An arginine on one helix of an antitoxin VbhA domain-containing protein stands out at this binding site, offering both a charged tip and a long, greasy stem. The starting nanobody meets it with two aspartates from CDR2, while CDR3 reaches toward neighboring loops and helices. All structures here are computed, and the effects on binding are estimates that no experiment has tested.

Target: MAYEPCRYAQRWPELFESLDDDQKQRVSDALANNRLEGWEPQRDDVADLADREAGRIDTAEYIRRTMSKVTGGDPV

Starting nanobody: EVQLVESGGGLVQAGGSLRLSCAASGSIAGANIAGWYRQAPGKQRVVVASILSDGDAVYSNSVKGRFTISRDNAKNTVYLQMNSLKPEDTAVYYCWLLFFGGKQYWGQGTQVTVSS

Residues are numbered sequentially along each chain, without an antibody scheme. Each candidate is built on, and compared with, the best design so far, called the parent sequence.

## Candidate 1: L52R + F100Y

L52R + F100Y is predicted to bind more weakly, so the parent sequence stays. The binder's L52 lies against target R52, T59, Y62 and I63. Arginine gains a salt bridge to target E53, but leaves I63 and brings two positive charges together. The binder's D54 also loses its salt bridge, and Y100 gives up target N34 and W39. Either mutation could be responsible.

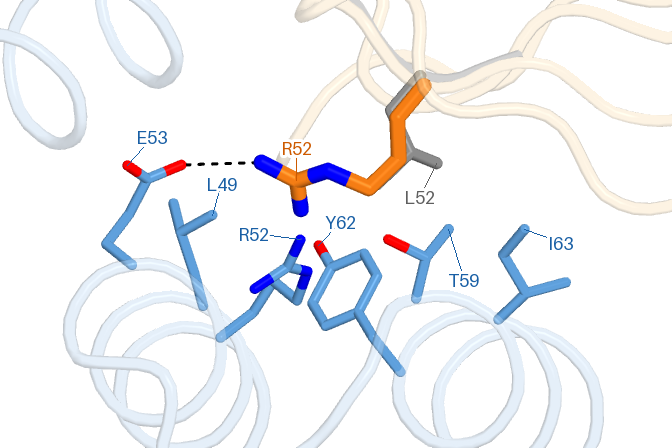
L52R near target R52, E53 and I63, with the old side chain gray, the new one orange and target residues blue. Here and below, any dashes link polar atoms that lie close in one sampled model; the text goes by what most predictions agree on, which may be fewer bonds.

## Candidate 2: F100M

F100M leaves predicted binding about the same and is not kept. Like phenylalanine, methionine at this CDR3 position touches target N34, W39 and L49, and its backbone adds a hydrogen bond to that of N34. A flexible hydrophobic chain seems an adequate substitute in this setting.

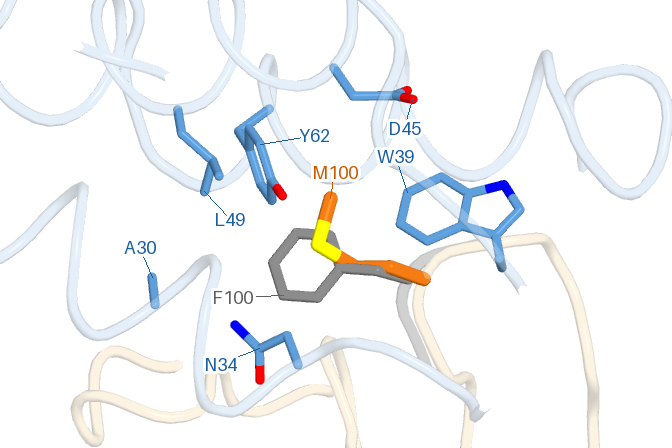
F100M beside target N34, W39 and L49.

## Candidate 3: D54L

With D54L, the nanobody is predicted to bind more tightly, and this becomes the parent sequence. The CDR2 aspartate makes a salt bridge with target R52, whereas leucine nestles among R26, A30, L49, R52 and E53. Burying a hydrophobic side chain there, partly against the stems of charged residues, appears to be worth more than the charge pair.

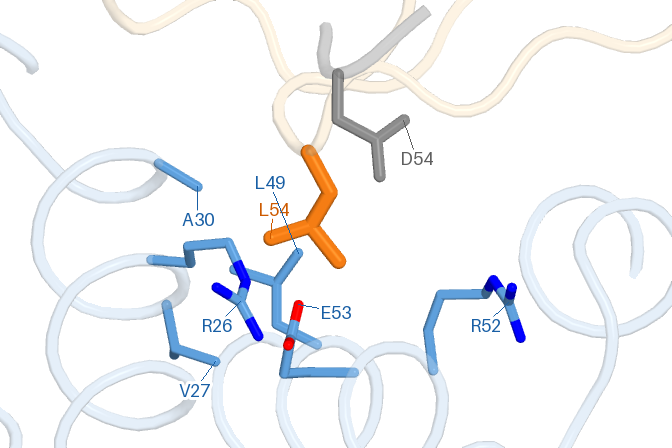
D54L among target R26, A30, L49, R52 and E53.

## Candidate 4: F100M

On the new parent sequence, F100M is predicted to bind more weakly and is dropped. Phenylalanine now sits against target L31, P41, D45 and L49. Methionine loses P41 but adds N34 and W39, so contacts alone don't explain the decline. A substitution tolerated in one background may be costly in another.

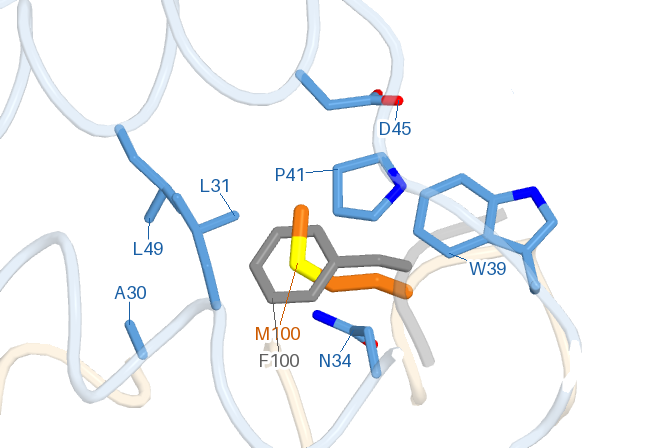
F100M with target L31, N34, W39, P41, D45 and L49.

## Candidate 5: L98V + G101Y

Weaker binding is predicted for L98V + G101Y, and neither is retained. In CDR3, L98 rests on target V70, which the shorter valine only grazes. Tyrosine leans on target W39, which glycine hardly reaches. The lost packing may outweigh that gain, though the pair cannot be separated here.

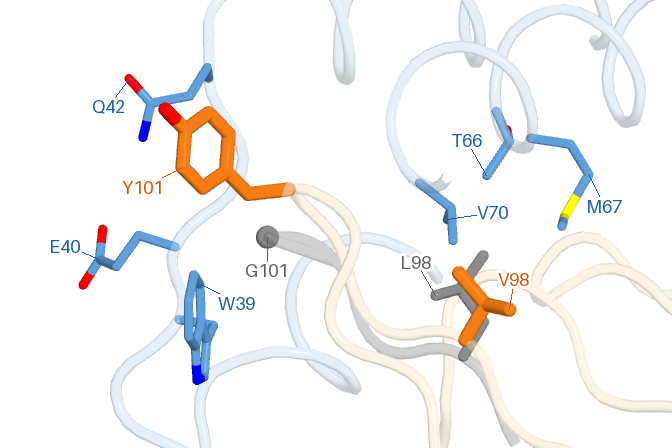
L98V and G101Y near target W39, T66, M67 and V70.

## Candidate 6: D56Y

D56Y is predicted to bind more tightly and joins the parent sequence. This CDR2 aspartate forms a salt bridge with target R52 and touches T59. Tyrosine lies against both, and also against E53, to which it hydrogen bonds. Again, covering the arginine seems more useful than pairing with its charge.

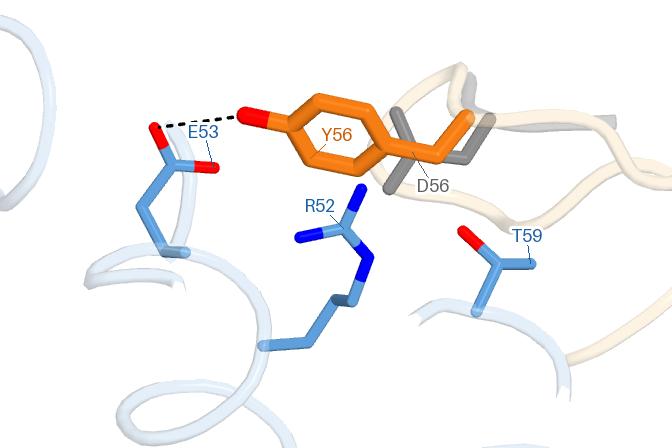
D56Y beside target R52, E53 and T59.

## Candidate 7: F100S + Q104F

F100S + Q104F is expected to bind more weakly, leaving the parent sequence unchanged. Serine hydrogen bonds to target N34 and still touches W39, but lacks phenylalanine's contact with L49. Further along CDR3, F104 trades a faint touch on target V70 for packing against M67 and P75. Lost bulk at position 100 is a plausible but unisolated cause.

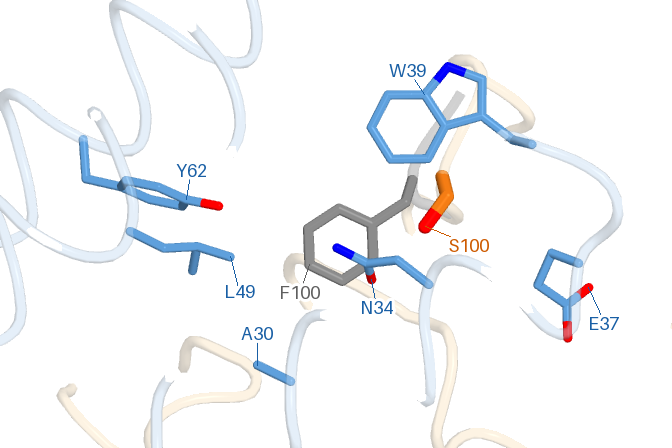
F100S near target N34, W39 and L49.

## Candidate 8: Y56E

Y56E is predicted to bind far more weakly, so tyrosine stays. Glutamate restores a salt bridge to target R52 and hydrogen bonds to T59, but surrenders the packing on R52 and E53 and the hydrogen bond to E53. Both acidic residues fare worse than tyrosine, suggesting that its broad ring and hydroxyl suit this surface.

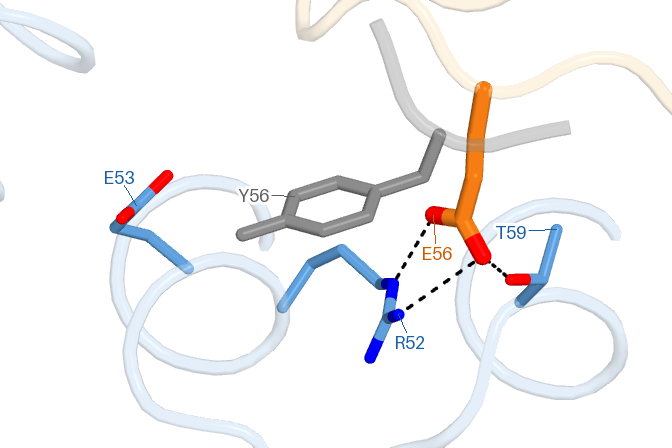
Y56E with target R52, E53 and T59.

## Candidate 9: G101N

Predicted binding is essentially unchanged by G101N, which is set aside. Glycine only brushes target W39, while asparagine settles against L36 and W39. Extra contact at this CDR3 position brings no evident benefit.

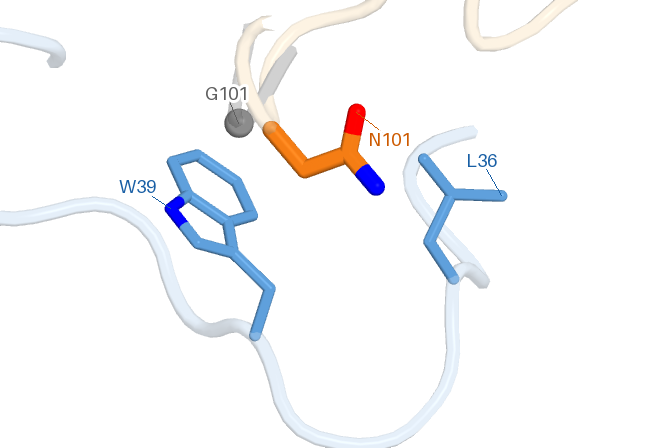
G101N next to target L36 and W39.

## Candidate 10: F100I

With F100I, the nanobody is predicted to bind more weakly, and phenylalanine remains. Isoleucine keeps target N34 but exchanges W39 and L49 for P41 and D45. Both side chains are hydrophobic, so size and shape probably matter too.

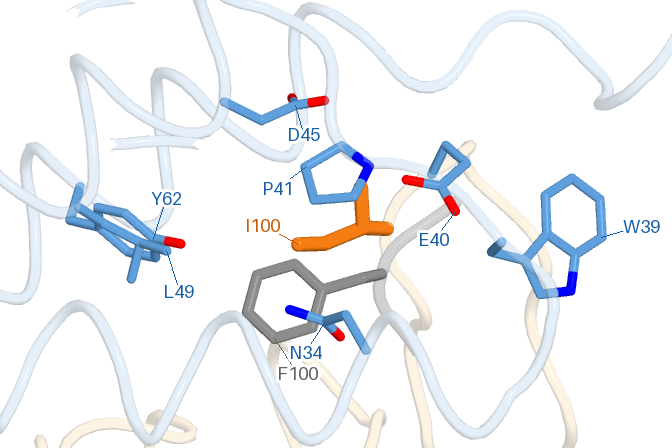
F100I among target N34, W39, P41, D45 and L49.

## Candidate 11: G30R + L52I

G30R + L52I is predicted to bind more tightly, and both enter the parent sequence. In CDR1, arginine keeps glycine's backbone hydrogen bond with target N33 and adds a hydrogen bond to the backbone of target D29. In CDR2, isoleucine releases target R52 but holds T59, Y62 and I63. The binder's S53 and L54 also gain contact with target A30, hinting at a better seated loop. Neither mutation can be credited alone.

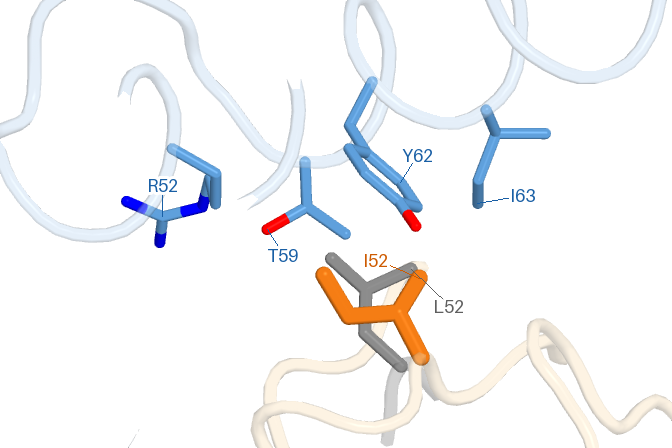
L52I beside target R52, T59, Y62 and I63.

## Candidate 12: A29S + G102T

A29S + G102T makes no clear difference to predicted binding and is not carried forward. Serine, like alanine, only skims target N33. Threonine adds packing on target K69 and V70 that glycine lacks, but the binder's R30 loses its hydrogen bonds. These effects may cancel.

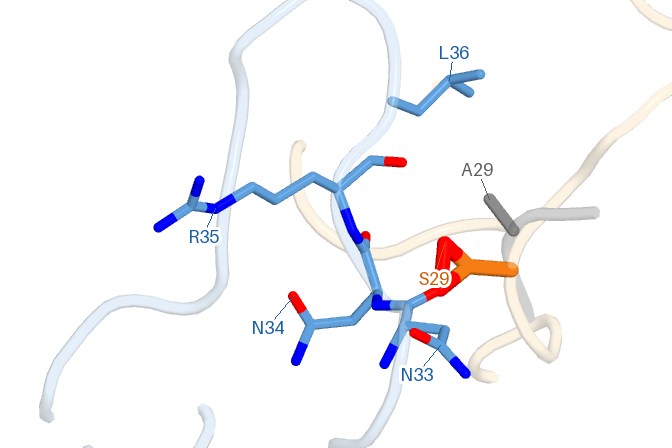
A29S near target N33, N34, R35 and L36.

## Candidate 13: N32M

N32M is predicted to bind more weakly, so asparagine stays in CDR1. It hydrogen bonds to target Y62, whereas methionine rests against T66 instead. The binder's I33 also loses touch with Y62, and its R30 with target D29. A small polar partner seems to suit the tyrosine's hydroxyl better.

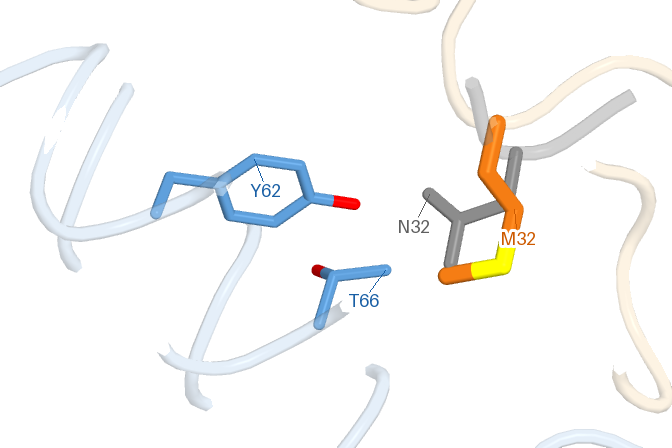
N32M with target Y62 and T66.

## Candidate 14: A29Q + S50M

For A29Q + S50M, predicted binding holds level, and the parent sequence stands. Glutamine reaches target N33 and methionine reaches I63, both only lightly touched by the smaller originals. The cost of ordering longer side chains may offset the added contact.

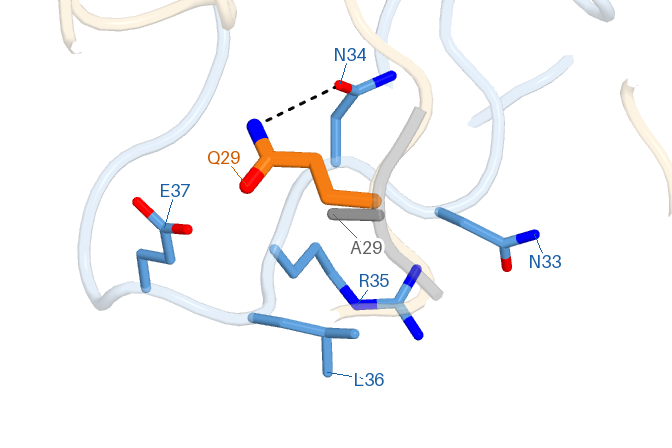
A29Q alongside target residues N33 through E37.

## Candidate 15: S27G + L54R

S27G + L54R is predicted to bind far more weakly and is discarded. Glycine removes only a glancing contact with target L36. Leucine, however, fits among target R26, V27, A30, L49, R52 and E53, and arginine retains just R26, whose positive charge it shares. The binder's Y56 also loses its hydrogen bond to E53. L54R is the likelier cause, though it is not tested alone.

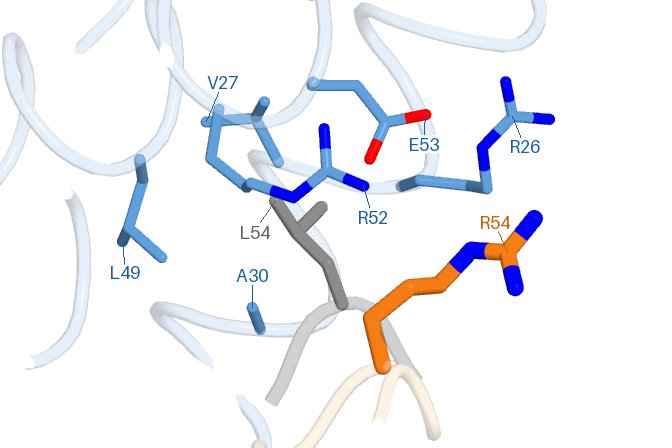
L54R with target R26, V27, A30, L49, R52 and E53.

## Candidate 16: I52Y

Much weaker binding is predicted for I52Y, so isoleucine is retained. Tyrosine keeps target T59 and Y62 and reaches L49 and R52, but leaves I63. In CDR1, R30 loses its hydrogen bonds and I33 its contact with target Y62. The ring may be too bulky to fit without disturbing the neighboring loop.

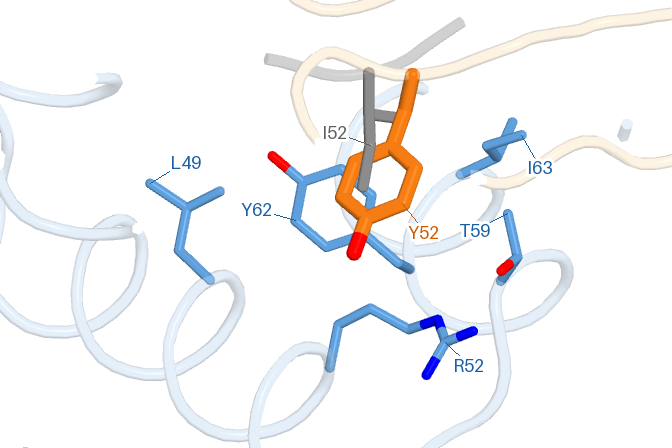
I52Y among target L49, R52, T59, Y62 and I63.

## What this target wants

The best design carries G30R + L52I + D54L + D56Y. It is predicted to bind far more tightly than the start, with a confidently modeled interface.

Final nanobody: EVQLVESGGGLVQAGGSLRLSCAASGSIARANIAGWYRQAPGKQRVVVASIISLGYAVYSNSVKGRFTISRDNAKNTVYLQMNSLKPEDTAVYYCWLLFFGGKQYWGQGTQVTVSS

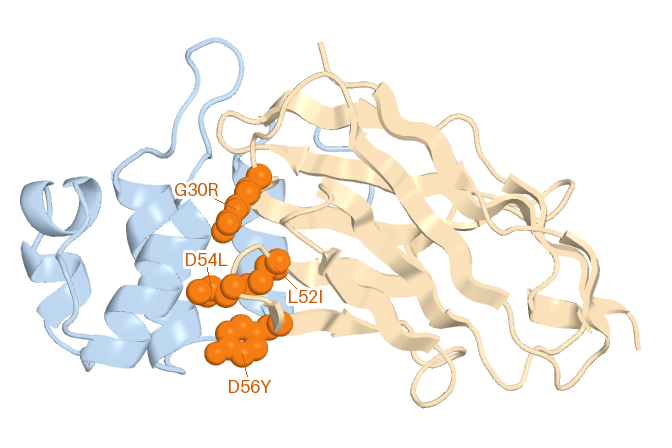
The final complex, with the target pale blue, the binder pale orange and the side chains of G30R, L52I, D54L and D56Y as orange spheres.

The predictions favor covering the surface around target R52 with uncharged side chains: leucine at binder position 54, and tyrosine at 56 to hydrogen bond with target E53. Binder position 52 does best with an aliphatic residue that reaches target I63. In CDR1, they favor the polar N32 facing target Y62, with R30 possibly helping through bonds to the target's backbone. In CDR3, nothing tried improves on the aromatic F100 near target L49 or on L98 against V70.

They argue against acidic residues at binder positions 54 and 56, tyrosine at 52, smaller side chains at 100 and, judging from paired mutations, arginine at 52 or 54 beside the target's own arginines.